# Tuning a minibinder against L-threonylcarbamoyladenylate synthase

The target is L-threonylcarbamoyladenylate synthase from Alphaproteobacteria, or possibly one domain of it: MYWQPHHLQPWLAALQAGQLAAAPAEGVYGYVAPVSNAEALQRILDTKQRATTKGFIVLVQSPLQLDQFCPALPHSCVDAIRTYWQLGEPATTLILPALPSLSPMLTGGLGTIAIRQPQAHYMQEYLEAAGTPLVSTSLNVTGEPPALEASAIPAGVAALTLAKALSGEPSRILNPVTNEWLR

The starting design is a 73-residue minibinder: LPKGPDYSIFTEEEIEEFKQYLEDHKEENREKIEKTLKKTPGGRRKAMRKRLQRRAANMSVFNFRYQVNERRQ

A model of the two together, with the target as the first chain:
Amino acid sequence: MYWQPHHLQPWLAALQAGQLAAAPAEGVYGYVAPVSNAEALQRILDTKQRATTKGFIVLVQSPLQLDQFCPALPHSCVDAIRTYWQLGEPATTLILPALPSLSPMLTGGLGTIAIRQPQAHYMQEYLEAAGTPLVSTSLNVTGEPPALEASAIPAGVAALTLAKALSGEPSRILNPVTNEWLR
Amino acid sequence: LPKGPDYSIFTEEEIEEFKQYLEDHKEENREKIEKTLKKTPGGRRKAMRKRLQRRAANMSVFNFRYQVNERRQ
């Protein structure tokens, strides 16, 4: 197990309280919050000085959790999930059609939602412990370098950390409806 | 049946079909899990296998739900 209870419990408490929390994502550290906690999401945006018109990446533990974010998916989206969320694939975020009822904080107001089932085991563990999908976004203010190490996490942010620096290689991003790789 | 997923959307016949689906994909899923585990230190391997098995089962439910929904149309 990656996360010892004495590190995990304060971080879980911060998530539930809507306070700033950070965790290692694939390639970079990010702020995380439960998808349903609008106060926490707004706090992240305020801290990053980021306009609400941009969506977060939603982390799911299972494709079975997509029902709360997506309408019935077209075949191209199902094929992308079956292909890129298999064990051993590079980390891949998918741009999927979003339910019209979703908050613009999640969608960026665009009718789509960016979602990933992570490949990293340490991410799967903290998603399981959180018991809910999490939003994720990089720690850095726009235009600044990404956070790759525990020392880059701001003071006063509840954090899960790894001893080794992260790779700096974030997930790939595919829109399977348009068949465009965005990165 | 794997624990966790909601099977209430399936009929009894579809549940039996899903059990056969799981058996048909058992070796493929085992091979993917063991390949992933070869990269894992031995001290974490047992706990990780259980998580990977649950992950594979959830993907199987997702795939089977899609098959059933396509057939119902």

All structures and effects described here come from computation, not from experiment.

The site on the target has a hydrophobic patch formed by P63, L64, V78, I81 and W85, bordered by D67, H75 and R82. It continues across loops carrying Q86, L87 and Q117 to Q119, and reaches a helix bearing H121, Q124 and the acidic E125 and E128. The binder lays its second helix along this surface, while its first helix reaches target Q86.

Each variant is built on the baseline, the best design so far, and compared with it.

## R44A and R51H

For the R44A/R51H variant, we'd expect binding to be on par with the baseline's. Both mutations remove arginines from the binder's second helix. A44 gives up the contact with target Y2. H51 loses the salt bridges to target E125 and E128 and rests against H121 and Q124. These arginines appear dispensable, though the histidine's packing may compensate. The starting design remains the baseline.

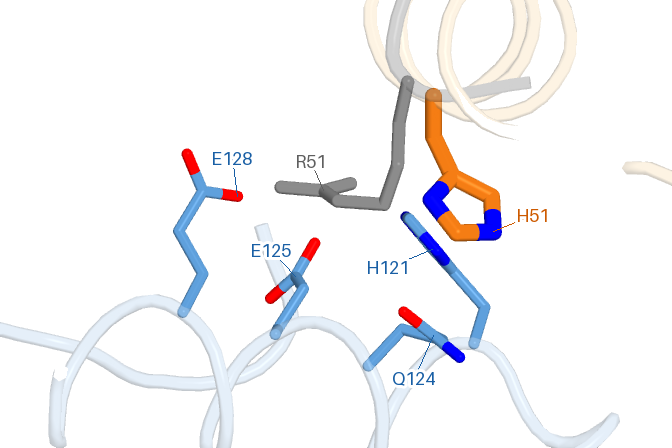
R51H beside target H121, Q124, E125 and E128, with the old side chain gray, the new one orange and target residues blue. The close-ups each come from a single predicted structure, whose polar contacts are dashed; some don't hold up in repeat predictions, and the text doesn't count them.

## R51Q and N58P

With R51Q and N58P, the binder is predicted to bind far less strongly. In the baseline, R51 pairs with the target's glutamates and N58 lies against target S62 and L64. The variant cannot be placed reliably, so its contacts are unknown. Proline lacks the backbone NH that a helix needs, making N58P the likelier culprit. Neither mutation is kept.

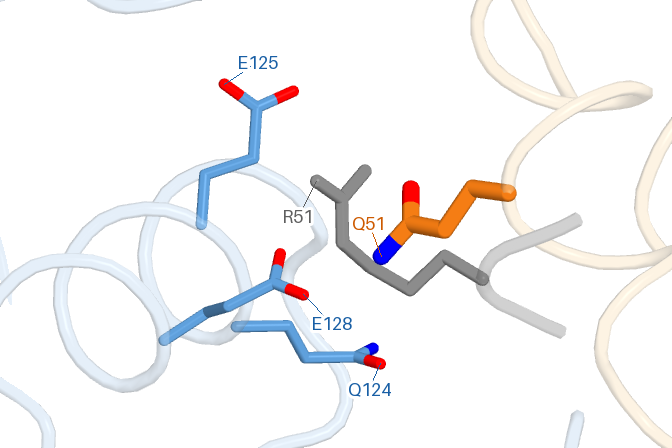
R51Q, overlaid on the baseline's pose, near target Q124, E125 and E128.

## R51H and R55Y

The computed verdict on R51H with R55Y is a roughly equivalent binder. Binder R55 hydrogen-bonds to the target backbone at W85 and P118 and lies against L87 and Q117. Y55 keeps most of this, losing the P118 bond but adding one to Q117, while binder H51 bonds to the backbone of target Q119. Tyrosine may substitute because it also combines reach, packing surface and a hydrogen-bond donor. The baseline stands.

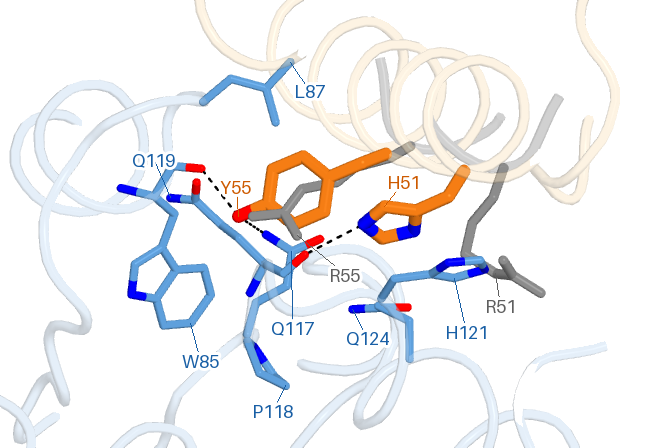
R55Y and R51H among target W85, L87, Q117, Q119 and H121.

## L52I and F62K

The prediction is that L52I with F62K greatly weakens binding. Binder L52 normally touches target L87 and H121, and F62 sits on target P63, V78 and I81. No dependable arrangement emerges for the variant. A charged lysine should suit that hydrophobic patch poorly, although the β-branched isoleucine could also hurt. Both are dropped.

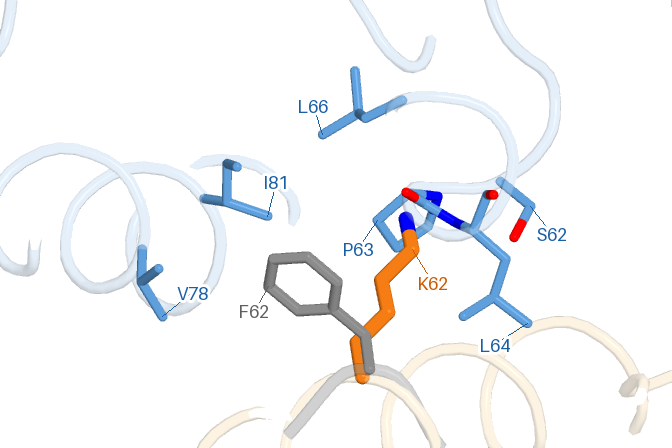
F62K, overlaid on the baseline's pose, near target P63, V78 and I81.

## N58Y and F62L

Versus the baseline, the N58Y/F62L variant is modelled as much the weaker binder. Its position on the target is uncertain. Leucine keeps binder position 62 hydrophobic but offers less surface than phenylalanine, while tyrosine adds bulk where N58 met target S62 and L64. Either could spoil the fit, and neither goes forward.

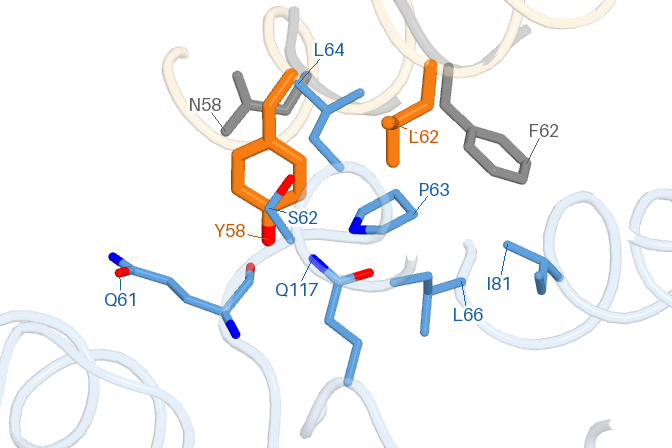
F62L and N58Y, overlaid on the baseline's pose, near target S62, P63, L64 and I81.

## R55N and F62L

The R55N/F62L variant's predicted affinity is far lower than the baseline's. Binder L62 reaches target I81 but no longer P63 or V78. The short N55 bonds to target Q117 but loses arginine's hold on the backbone of W85 and P118. Contacts with target Q86, L87 and E128 also fall away elsewhere. Both new side chains seem too small for their places, and the baseline is unchanged.

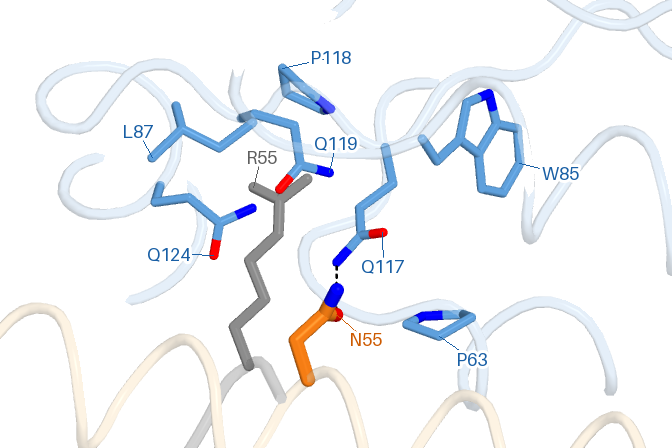
R55N among target W85, L87, Q117 and P118.

## M48L and F62A

For M48L with F62A, we'd expect much weaker binding than the baseline's. Binder M48 originally lies against target H121, but the variant has no trustworthy placement to show what leucine does there. Alanine removes the whole ring that covered target P63, V78 and I81, plausibly the greater loss. The pair is discarded.

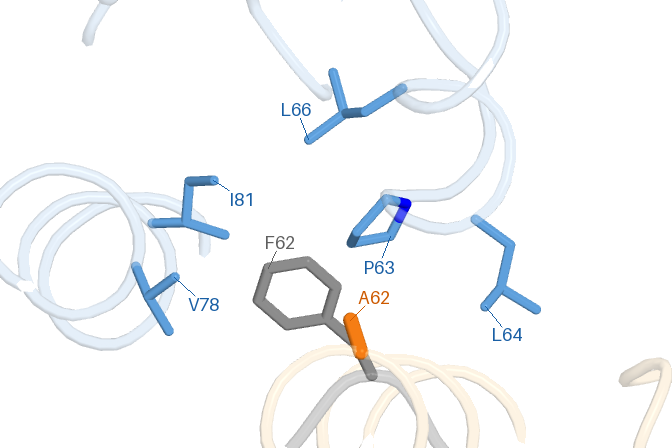
F62A facing target P63, L66, V78 and I81.

## N29Q and Y66H

Given N29Q and Y66H, the binder is expected to bind about as strongly as before. Position 29, in its first helix, makes no lasting target contact with either side chain. H66 preserves tyrosine's hydrogen bond to target H75 and its packing against V78, suggesting that a smaller polar ring can serve here. With no clear gain, the baseline stays.

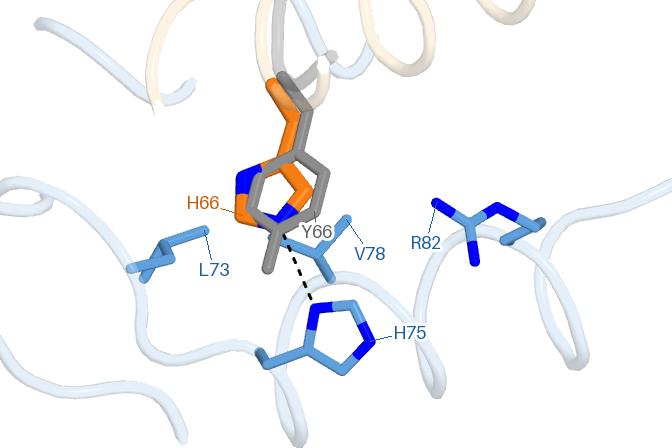
Y66H beside target H75 and V78.

## R54L and F62M

For R54L with F62M, the computed verdict is a severely impaired binder. The variant finds no convincing position on the target. Leucine cannot reproduce the salt bridge from binder R54 to target E128, and flexible methionine may replace the flat F62 ring poorly. The two effects cannot be separated, and neither mutation is retained.

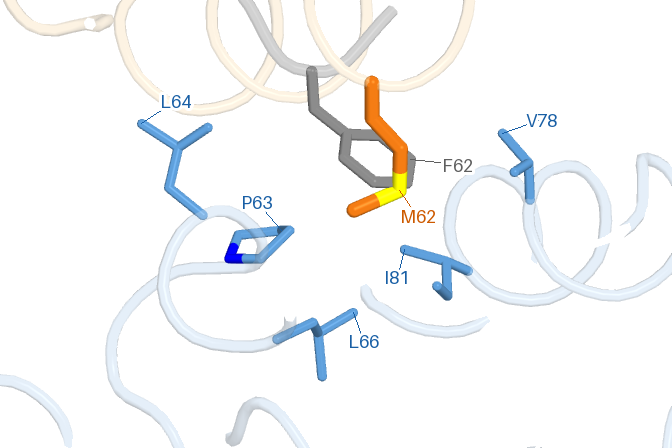
F62M facing target P63, L66, V78 and I81.

## R55I and R65E

Our prediction is that R55I with R65E weakens binding. Binder I55 touches target L87 and Q124, but its side chain cannot hydrogen-bond. Binder E65 loses the salt bridge to target D67 and only grazes L64. Lost polar contacts, perhaps with repulsion between E65 and the target's aspartate, could account for the decline. The baseline holds.

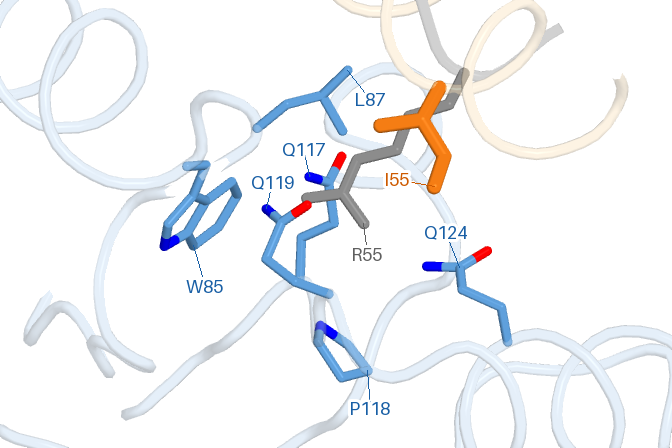
R55I among target W85, L87, P118 and Q124.

## R55K and Y66W

Against the baseline, R55K/Y66W is predicted to be the weaker binder by a wide margin. Binder K55 keeps its charge but shifts to target Q119 and Q124, abandoning the backbone of W85 and P118. Binder W66 still lies against target H75 and V78, without the hydrogen bond. Conserving charge and aromatic character is apparently not enough, perhaps because hydrogen-bond geometry changes. Both are set aside.

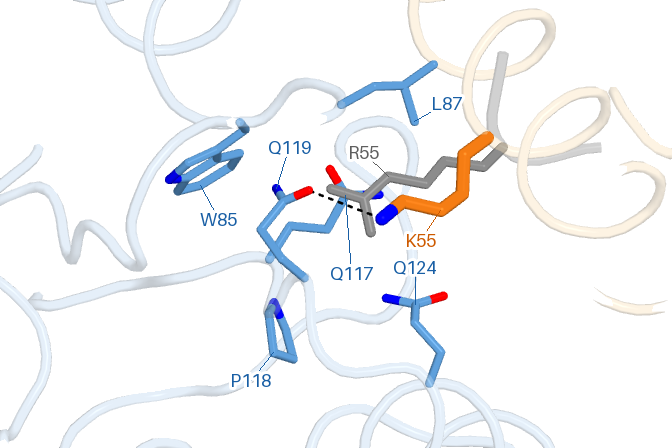
R55K among target W85, P118, Q119 and Q124.

## K32R and N63L

The K32R/N63L variant's modelled affinity is higher than the baseline's. In the binder's first helix, K32 hydrogen-bonded to target Q86. R32 instead lies along Q86, bonds to the backbone of L87 and forms a salt bridge with E89. In the second helix, L63 packs against target R82 as asparagine did.

Arginine's broad charged tip may engage the loop better, while leucine favors helices and may suit the hydrocarbon stem of target R82. Either could supply the gain. Both are carried forward in the new baseline.

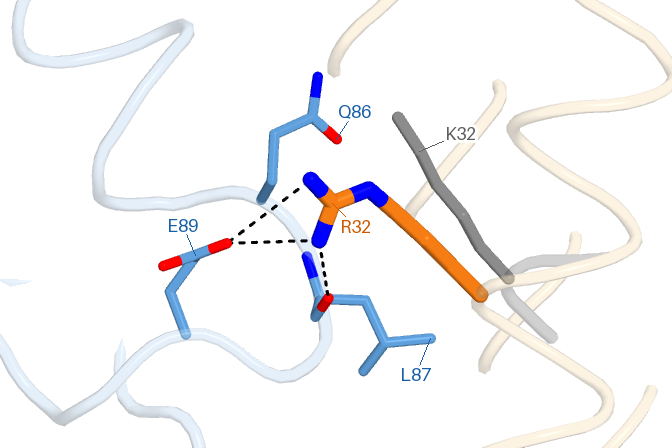
K32R beside target Q86, L87 and E89.

## T36L and A56L

For T36L with A56L, we'd expect binding to roughly match the new baseline's. In the first helix, L36 extends threonine's contact with target L87 to G88. In the second, L56 reaches target L87, where alanine had no stable contact. However, binder R32 loses its polar links to target L87 and E89, and R55 its bond to target W85. The gains and losses may cancel, and neither mutation is adopted.

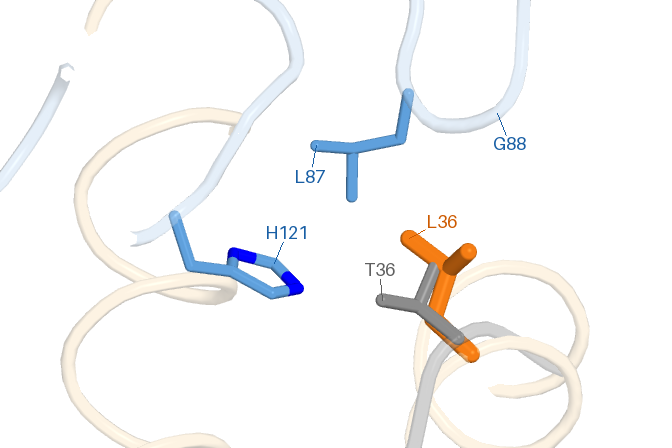
T36L near target L87, G88 and H121.

## I33F and T36L

If the binder takes I33F and T36L, it is predicted to bind less strongly. Binder I33 only brushes target L87, and the larger F33 makes no persistent contact, while L36 stays on L87. Binder R32 loses its salt bridge, and R55 trades contacts with target W85 and Q117 for a bond to Q119. The extra bulk may disturb neighbors without adding useful packing. The baseline stays.

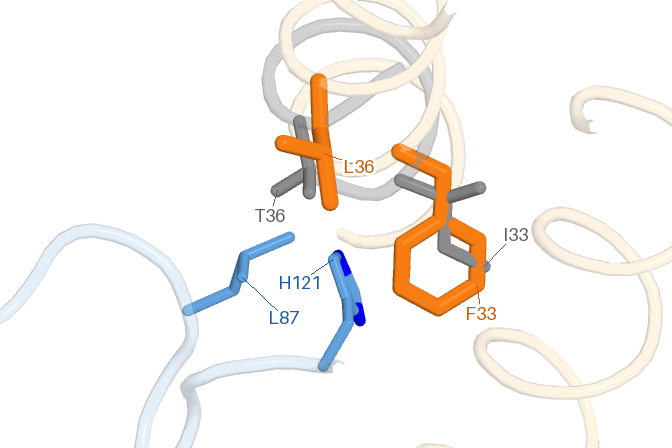
T36L and I33F near target L87 and H121.

## R32Y and M59K

The predicted verdict on R32Y with M59K is an impaired binder. Y32 bonds to target Q119 but surrenders arginine's contacts with Q86, L87 and E89. Binder M59 sat against target P63, I81 and W85, whereas K59 turns toward R82. Uncovering that hydrophobic surface and bringing like charges together could both be costly, as could releasing the loop. Neither mutation is kept.

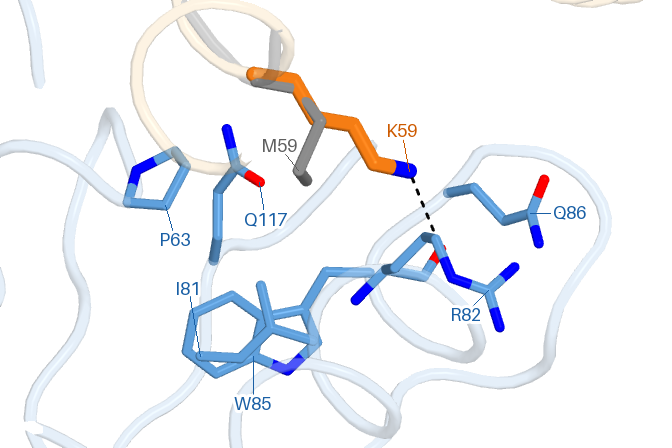
M59K among target P63, I81, R82 and W85.

## T40I and A47K

We expect T40I with A47K to leave binding essentially unchanged. Neither original residue has a regular partner on the target. I40, in a binder loop, just skims target H121, and K47, in the second helix, engages nothing consistently. These positions seem peripheral, and the baseline is retained.

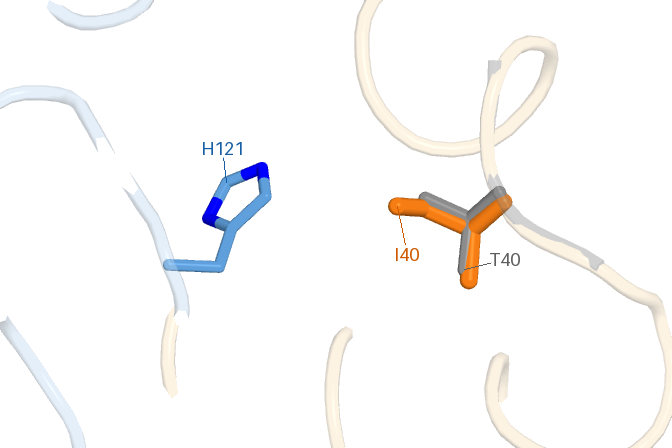
T40I near target H121.

## F62V and R65Y

Compared with the baseline, F62V/R65Y is computed to be a far weaker binder. In this baseline, F62 covers target P63, L66 and I81, and R65 pairs with target D67. The variant's contacts are unresolved, but valine is probably too short for the patch, and tyrosine cannot supply the salt bridge. Both are dropped.

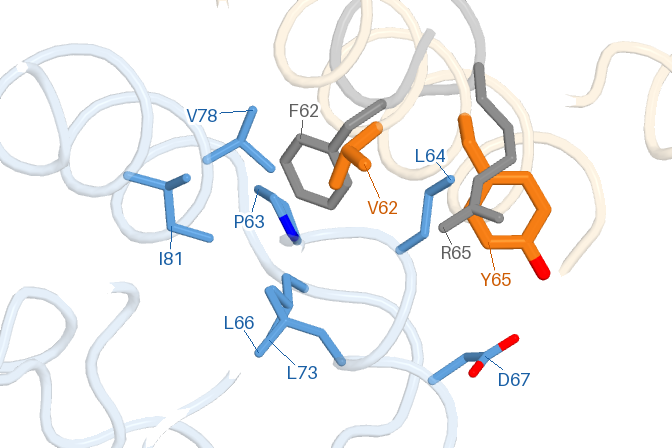
F62V and R65Y near target P63, L66, D67 and I81.

## T36L and V61Y

The T36L/V61Y variant's predicted affinity is higher than the baseline's. Binder L36 spans target L87 and G88, where threonine met only L87, and binder R32 and I33 now also pack against L87. Y61, in the second helix, keeps valine's partner, target L64, and may cover it more fully. Meanwhile, binder R32 loses its salt bridge, L52 leaves target L87, and R55 loses its bond to target W85.

T36L brought no gain alongside A56L or I33F, which points to V61Y or the combination, but the contacts do not settle the matter. Both mutations are kept.

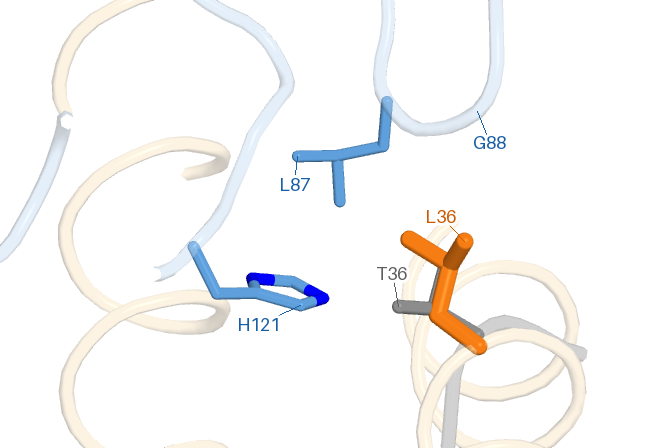
T36L beside target L87, G88 and H121.

## The design with K32R, T36L, V61Y and N63L

The best design overall carries these four mutations: LPKGPDYSIFTEEEIEEFKQYLEDHKEENRERIEKLLKKTPGGRRKAMRKRLQRRAANMSYFLFRYQVNERRQ

It is predicted to bind far better than the starting design, and its interface is modelled with confidence.

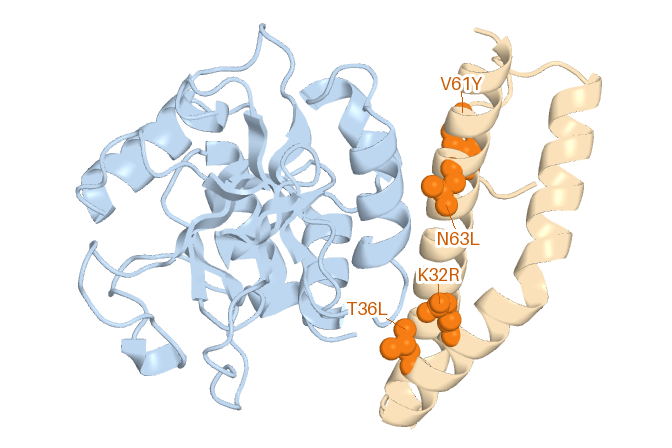
The whole complex, with the target pale blue, the binder pale orange and the side chains from K32R, T36L, V61Y and N63L as orange spheres.

## What this target wants from a binder

The predictions favor a helix that covers the target's hydrophobic patch, with binder F62 against P63, L66, V78 and I81. Every variant replacing this phenylalanine fares far worse, although each carries a second mutation. Around it, the favored design places M59 on target I81 and W85, Y61 on target L64, and L63 on target R82. From the first helix, R32 and L36 pack against the target's Q86 to G88 loop, and a salt bridge to E89 appears optional.

Binder position 55 seems to need reach and well-placed hydrogen bonds, as arginine or tyrosine provides. Position 66 suits a ring that bonds to target H75, either tyrosine or histidine. Binder R54 and R65 complement target E128 and D67 and are prudent to keep, whereas positions 29, 40, 44 and 47 look more permissive, and 51 accepts histidine.

Since the mutations come in pairs, the cautions are also inferences. The predictions argue against smaller or charged residues at binder position 62, lysine at 59, proline at 58, phenylalanine at 33, glutamate at 65, and asparagine, isoleucine or lysine at 55.